User: A glutamate in largely aromatic company marks this site on a cupin from Gammaproteobacteria. I have a 69-residue minibinder for it and some swaps to ask about.

Target: MNLSVENLAQVFAVLKPDLSVQQVVNEPSLYADLDKNYAGFKDHVLIAVHDFTQDWPTWECHPAGDEIVVLLAGHCEFILKTDSGDQSLLLDQQGSYVVVPKGIWHTAKIATSAKVLFITPGENTQNAEQPESR

Starting binder: MTREEKRERIRELKEEIEELAELITYILENGPPEEYESRFEGNGMNLRFLGQLYYRKDKEADELEEELQ

A model of the two together, with the target as the first chain:
């Protein structure tokens, strides 16, 4: 048992299917290692913090499950592609969060800066500059 | 792709992976640079997107290497 204080921007947490937690250092090969070491990340959840100072360059979707996105500092606007069109969701209070449903393409606009906590079912995550309209 | 084209692509991918690793390491130690100096500038100098880009290139290289075996 390792009892220490970590920072989620530097040491991410992987929630495994048996509900145990593995800590992983945020390093260049991190996402490649997650794929290789956790059987394609099936039924695993990544818990990570990222800082942003620019609009996202791409859209993302997570086909394996819902993602929770929590604002920790600053503010940001998440844009989700829904059946009724793009919906803008402004996160402007510490602790504000959004549930991004599985399979929903999303991106973010960053006017100044944001610190964001992600709780992500990462199996088969997709990225696109221009996702197809639904 | 021919075998020669696969080998050249693998070489390109490994060079890009090395550059990404250096940039990611720099950002981890120093924060994002105030001025962009990298061909990967379009990723907003952010560890999330740079790390995902590393993964995609590493995976492509691995797949090509398997095809050459």
């Amino acid at each position: 048992m390792n009892l220490s204080v970590e920072n989620l921007a530097q040491v991410f947490a992987v929630l495994k299917p048996d509900l145990s937690v593995q800590q992983v250092v945020n390093e260049p090969s991190l996402y490649a290692d997650l794929d290789k070491n956790y059987a394609g990340f099936k039924d695993h959840v990544l818990i990570a913090v990222h800082d942003f100072t620019q609009d996202w360059p791409t859209w993302e979707c997570h086909p394996a499950g819902d993602e929770i996105v929590v604002l920790l500092a600053g503010h940001c606007e998440f844009i989700l592609k829904t059946d009724s069109g793009d919906q803008s969701l402004l996160l402007d209070q510490q602790g504000s969060y959004v549930v991004v449903p599985k399979g929903i393409w999303h991106t973010a606009k960053i006017a100044t800066s944001a610190k964001v906590l992600f709780i992500t079912p990462g199996e088969n995550t997709q990225n696109a500059e221009q996702p197809e309209s639904r | 792709m021919t075998r020669e084209e696969k080998r050249e692509r693998i070489r390109e991918l490994k060079e890009e992976i090395e550059e990404l690793a250096e940039l990611i390491t720099y950002i981890l130690e120093n924060g994002p640079p105030e001025e962009y100096e990298s061909r990967f500038e379009g990723n907003g100098m952010n560890l999330r997107f740079l790390g995902q880009l590393y993964y995609r290139k590493d995976k492509e290289a691995d797949e090509l290497e398997e095809e050459l075996q």

How do the two meet?

Model: Structures and binding effects alike are predictions from computer-built interfaces, not measurements. That glutamate, target E60, pairs with binder R48 near target H50 and F52. The binder's second helix continues past target Y31, A32, D35 and K36, while its first rests on target N26 and P28. Each variant is compared with the template, meaning the best design so far.

User: Binder R48 lies against target H50, F52 and F118 and pairs with E60 and E67, while binder F49 touches target F52, W56 and P57. What is the expected affinity change for R48K/F49Y?

Model: An increase, so this becomes the template. K48 keeps the aromatic neighbours and the E60 salt bridge, adds target W56 and loses E67. Y49 retains only P57. Lysine may fit among the rings better than arginine's broad tip, but neither swap can be credited separately.

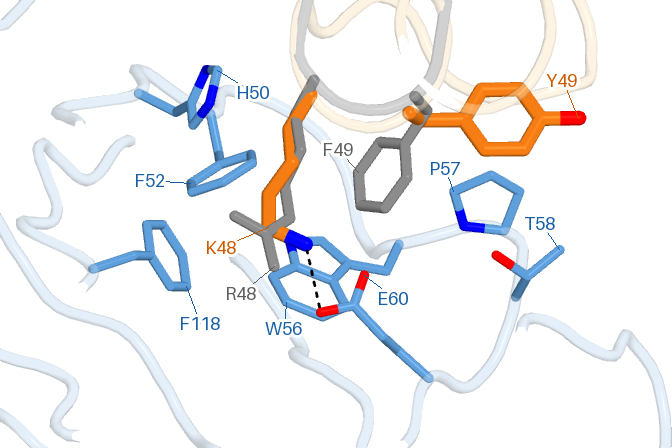
R48K/F49Y near target H50, F52, W56, P57 and E60, with old side chains gray, new ones orange and target residues blue. These views use one predicted model apiece and draw its polar contacts as dashes; a bond that most other predictions lack is treated as absent in the text.

User: Binder N46, in the loop between the helices, rests on target F52. Would N46T be preferred over the template?

Model: No, the template is predicted to bind better. T46 still meets F52, and binder Y49 gains target T58, so the contacts don't explain the drop. Threonine's branching near the backbone may suit this loop poorly.

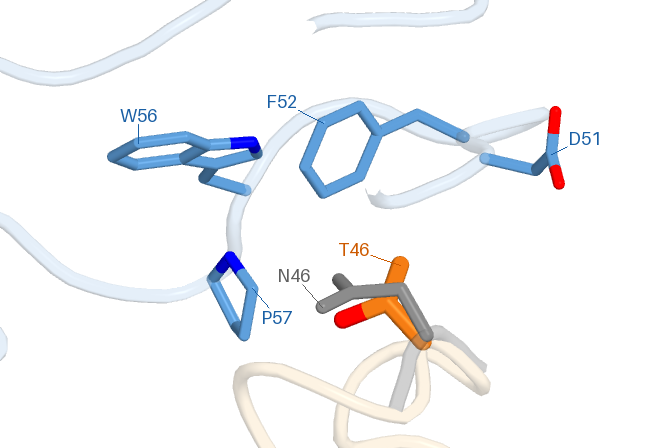
N46T beside target D51, F52, W56 and P57.

User: On the second helix, binder Y55 touches target Y31 and A32 and hydrogen-bonds to D35. Imagine only Y55A changes. How would affinity compare?

Model: Predicted affinity is higher, and the swap joins the template. A55 keeps Y31 and A32 while giving up D35. A methyl group may let the binder settle against this target helix more comfortably, outweighing the lost hydrogen bond.

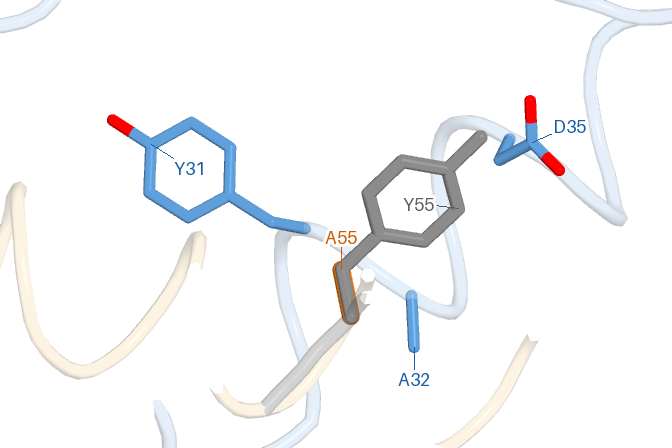
Y55A facing target Y31, A32 and D35.

User: Binder N46 touches target F52, and binder K48 reaches past the aromatic rings to target E60. Is N46A/K48M expected to be stronger, weaker or unchanged?

Model: Much weaker in the prediction. A46 has no stable contact. M48 keeps lysine's aromatic neighbours but, being neutral, cannot form the salt bridge. Leaving E60 without its partner is a plausible cost, though the loop swap may contribute.

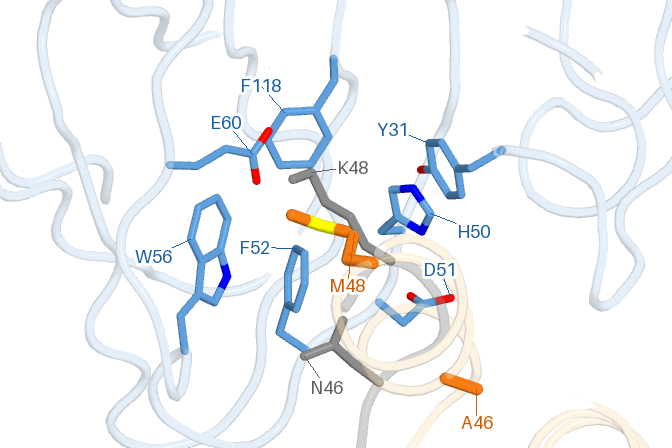
N46A/K48M among target H50, F52, W56, E60 and F118.

User: Binder A55 sits against target Y31 and A32. What affinity change is expected for A55I?

Model: A large decrease. No reliable bound arrangement emerges, so there are no new contacts to read. Isoleucine is bulky right beside the backbone and may crowd the place where the helices meet.

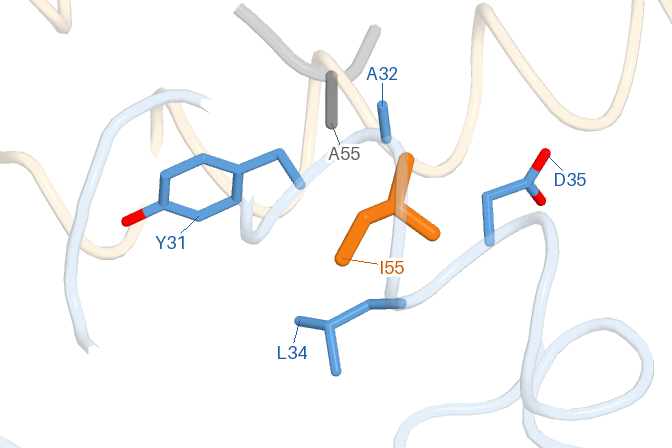
A55I with target Y31, A32, L34 and D35.

User: Binder L28, on the first helix, grazes target N26, E27 and P28, and binder N46 meets target F52. Would L28S/N46L be preferred?

Model: No, the template is predicted to bind far better, and the variant cannot be placed with confidence. Losing a hydrophobic side chain on the helix or gaining one in the loop could each be responsible.

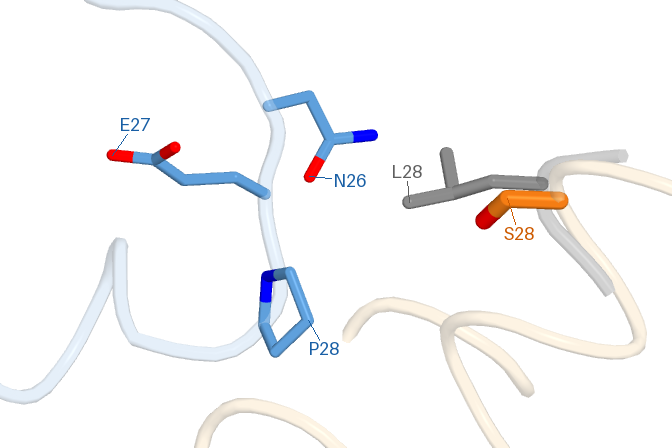
L28S near target N26, E27 and P28, with the variant laid onto the template's pose.

User: Binder A55 touches target Y31 and A32, and binder R56 hydrogen-bonds to target N127. How would a version with A55F/R56S compare?

Model: Its computed affinity is far lower. F55 touches Y31, A32 and D35, while S56 loses hold of the target. The ring brings bulk beside the aspartate with no hydroxyl to bond to it, which may compound the loss of N127.

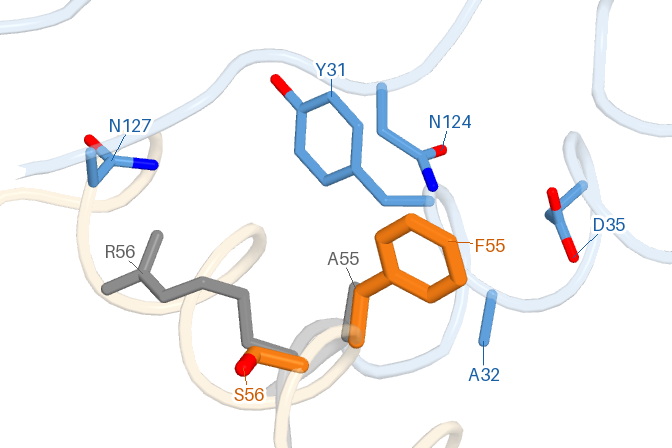
A55F/R56S with target Y31, A32, D35 and N127.

User: Binder L47, at the start of the second helix, brushes target N26, Y31 and H50, and binder A55 meets target Y31 and A32. Where does L47P/A55Y belong: stronger, weaker or no change?

Model: No change in predicted binding, so the template stays. P47 has no lasting contact, and Y55 restores the hydrogen bond to target D35. Since tyrosine alone ranks below alanine here, proline may be offsetting its cost.

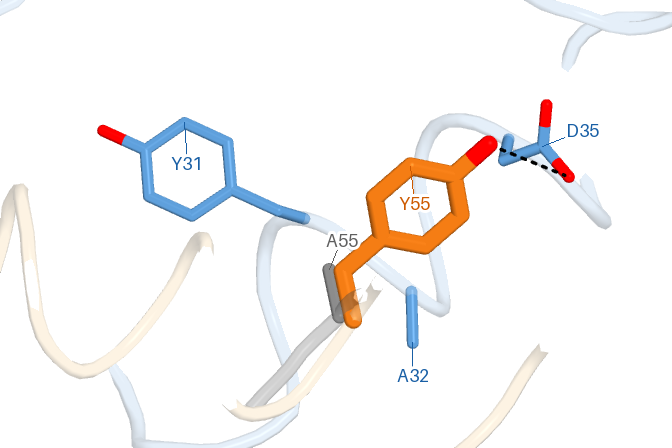
A55Y opposite target Y31, A32 and D35.

User: With A55 in the template, binder N46 still rests on target F52. What is the expected change for N46T in this setting?

Model: A decrease again. T46 keeps the F52 contact, so the cause may lie in the loop's shape, which contacts alone don't reveal.

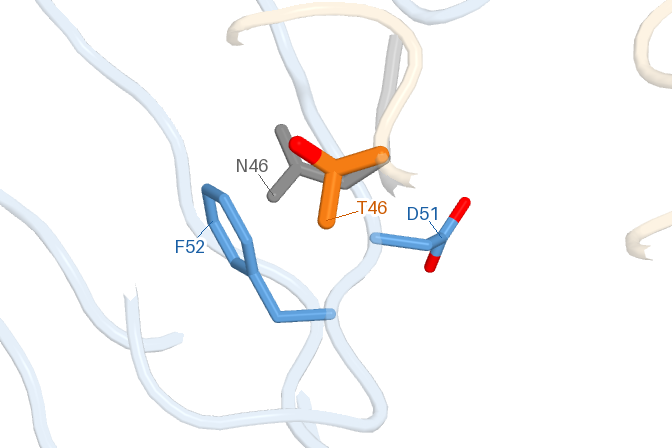
N46T next to target D51 and F52.

User: Binder G44, in the loop, skims target Q54, D55 and P57. On the second helix, binder D58 touches target A32 and pairs with K36. Would G44T/D58E be preferred?

Model: No, modelled binding favors the template. T44 only grazes Q54 and P57, while E58 keeps the salt bridge but leaves A32. The longer acid may fit less snugly, or the loop may miss glycine's flexibility.

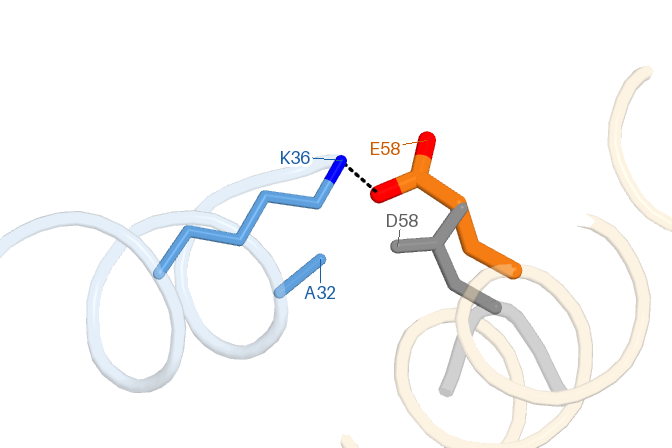
D58E beside target A32 and K36.

User: Binder N43, also in the loop, leans on target P57. If only N43S changes, how does affinity compare?

Model: It is predicted to be roughly unchanged, and the swap is not kept. The shorter serine just reaches P57, suggesting that close contact from this position adds little.

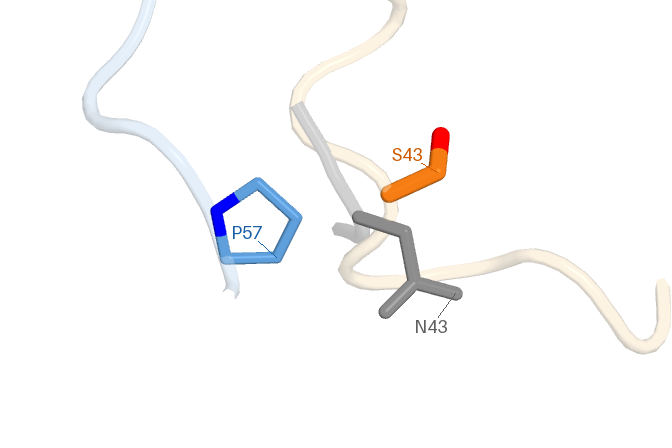
N43S near target P57.

User: Binder N46 touches target F52, while binder Q52, on the second helix, lies against target Y31 and hydrogen-bonds to E60. Does N46M/Q52Y sort as stronger, weaker or unchanged?

Model: Weaker, by prediction. M46 reaches target F52 and W56, and Y52 meets target Y31, T125 and N127 without bonding to E60. Meanwhile binder K48 loses W56 and binder R56 loses N127. The larger side chains seem to gain contacts at their neighbours' expense.

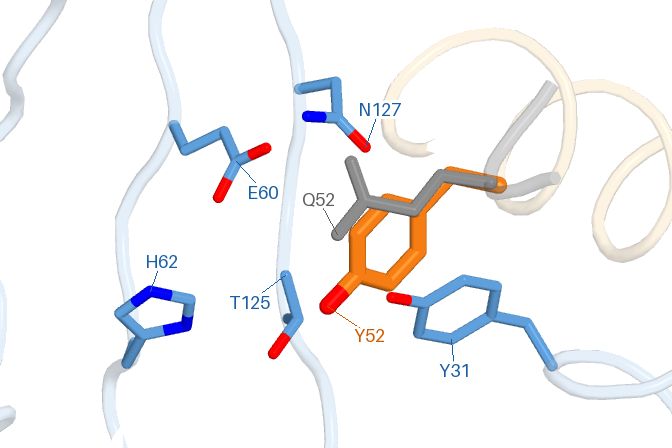
Q52Y among target Y31, E60, T125 and N127.

User: Binder R11, on the first helix, has no regular contact with the target. What affinity change is expected for R11A?

Model: None to speak of, so R11 stays. Alanine makes no contact either, as expected for a position away from the interface.

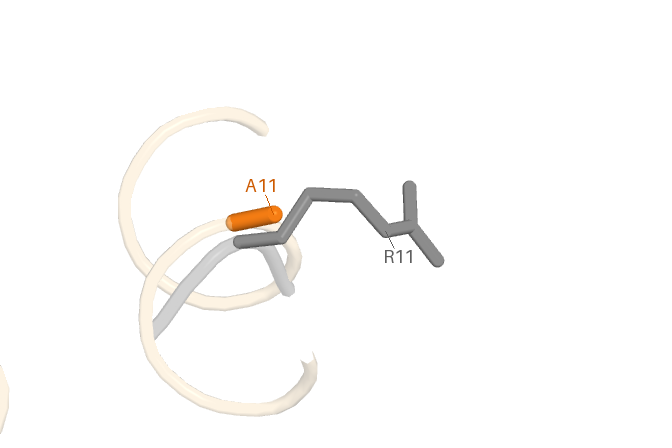
R11A, with no target residue close enough to draw.

User: Binder D58 touches target A32 and forms a salt bridge with K36. Would D58Y be preferred for engaging the target?

Model: No, the template has the better predicted affinity. Y58 keeps A32 but loses the salt bridge, and binder D62 loses its own bridge to K36 too. That target lysine probably favors acidic partners.

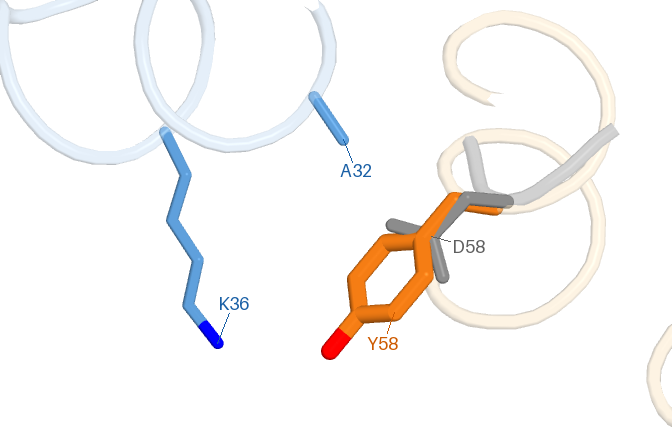
D58Y with target A32 and K36.

User: Binder M45, in the loop, lightly touches target Q54. Imagine M45N alone. How would it compare?

Model: Computed affinity is comparable, and the template stands. N45 rests on target T53, and binder Y49 picks up target T58. These contacts with the target's loop apparently bring little net benefit.

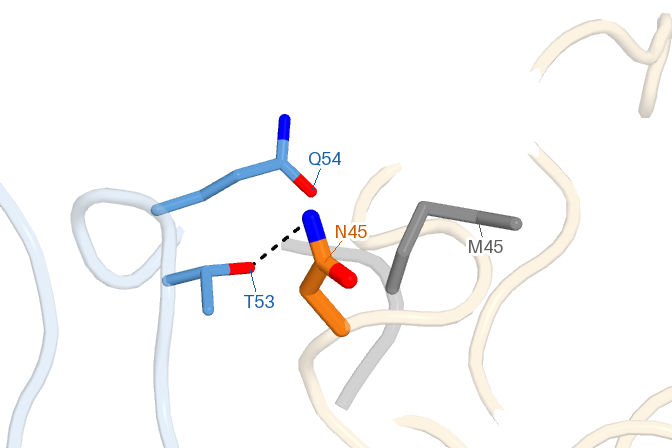
M45N beside target T53 and Q54.

User: Binder N46 rests on target F52, and binder L47 brushes target N26, Y31 and H50. Which bin takes N46S/L47P: stronger, weaker or no change?

Model: Stronger in the prediction, and both swaps enter the template. Contacts don't explain it: S46 only grazes F52, and P47 has no steady partner. Binder Y49 gains target W56, but binder K48 loses W56 and F118, and binder Q52 loses its bond to E60. Serine often caps a helix and proline suits its first turn, so the pair may stabilize the start of the second helix.

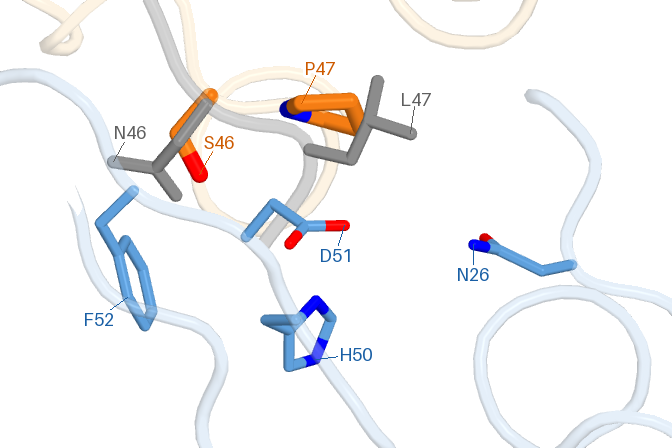
N46S/L47P near target N26, H50, D51 and F52.

User: Binder G44 skims target Q54, D55 and P57, while binder K48 lies on target H50 and F52 and pairs with E60. What is the expected change for G44Q/K48N?

Model: A large decrease. Q44 settles on target W56 and P57, while binder Y49 loses W56. N48 keeps H50 and hydrogen-bonds to target Y31, but loses F52 and E60. As with K48M, the missing charge is a likely cause, though neither variant isolates it.

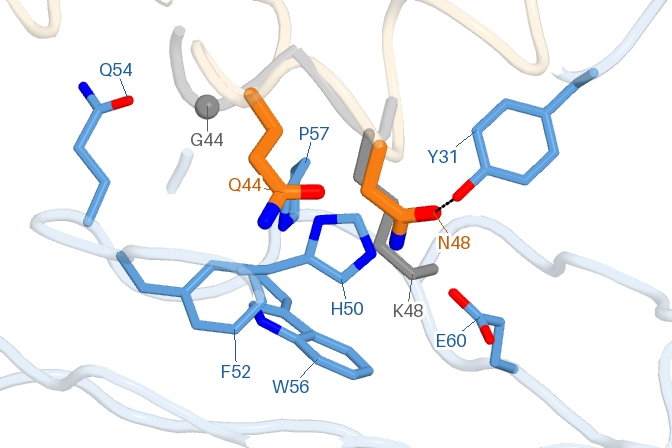
G44Q/K48N among target Y31, H50, F52, W56, P57 and E60.

User: On the second helix, binder G51 just reaches target P28 and Y31, and binder Y54 covers target P28, S29 and A32. Would G51I/Y54A be preferred?

Model: No, the template is expected to bind far better. The variant has no trustworthy placement on the target. Isoleucine may intrude where glycine allows a close approach, while alanine removes a broad packing surface. Either could account for the result.

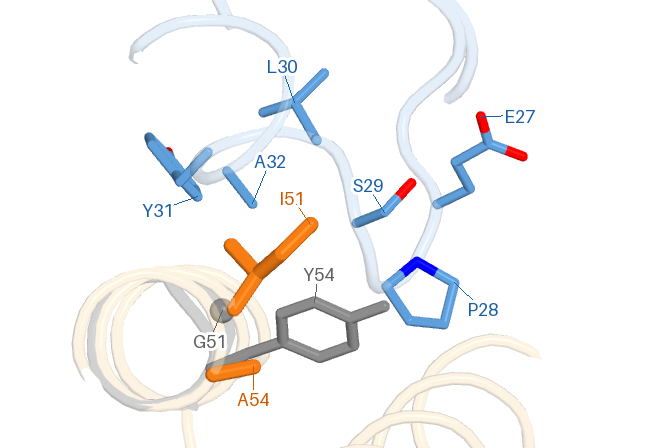
G51I/Y54A near target P28, S29, Y31 and A32, with the variant laid onto the template's pose.

User: Binder S46 grazes target F52, and binder A55 sits against target Y31 and A32. How would a version with S46A/A55G compare?

Model: Its predicted affinity is lower. G55 loses Y31 and scarcely reaches A32. Other contacts grow: binder A46 and Y49 rest on F52, Y49 hydrogen-bonds to target W56, and binder Q52 regains target E60. Losing the methyl at 55, loosening the helix with glycine or removing a possible serine cap may outweigh those gains.

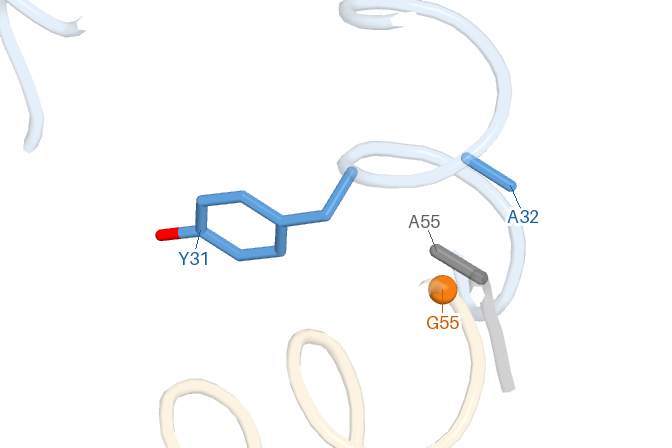
A55G facing target Y31 and A32.

User: Which design ranks highest overall?

Model: The one carrying N46S/L47P/R48K/F49Y/Y55A. It is predicted to bind far better than the start, with a confidently modelled interface.

Final binder: MTREEKRERIRELKEEIEELAELITYILENGPPEEYESRFEGNGMSPKYLGQLYARKDKEADELEEELQ

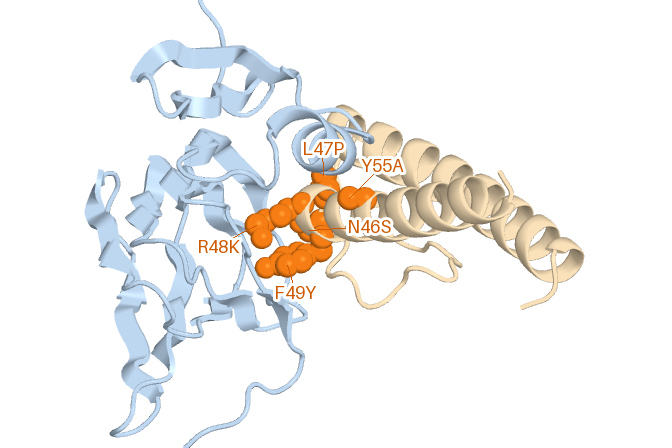
The whole final complex, with the target pale blue, the binder pale orange and side chains that differ from the start as orange spheres.

User: What does this target want from a binder?

Model: The predictions favor complementary charges along the second helix: lysine at binder 48, reaching past target H50 and F52 to E60, and aspartates at binder 58 and 62 facing target K36. Between them they favor alanine at 55 against target Y31 and A32. Tyrosine there is tolerated at a cost, while isoleucine fares very poorly.

The best design also keeps binder Y49 on target W56 and P57, binder Q52 on target Y31, and binder A21, I24 and Y54 around target P28, with glycine at 51. Serine and proline are favored together at binder 46 and 47, while the swaps at 11, 43 and 45 matter little.

The predictions argue against threonine at 46 and tyrosine at 58. With less certainty, because the evidence comes from paired swaps, they also disfavor a neutral residue at 48, phenylalanine or glycine at 55, added bulk at 51 or 52, and removing the ring at 54.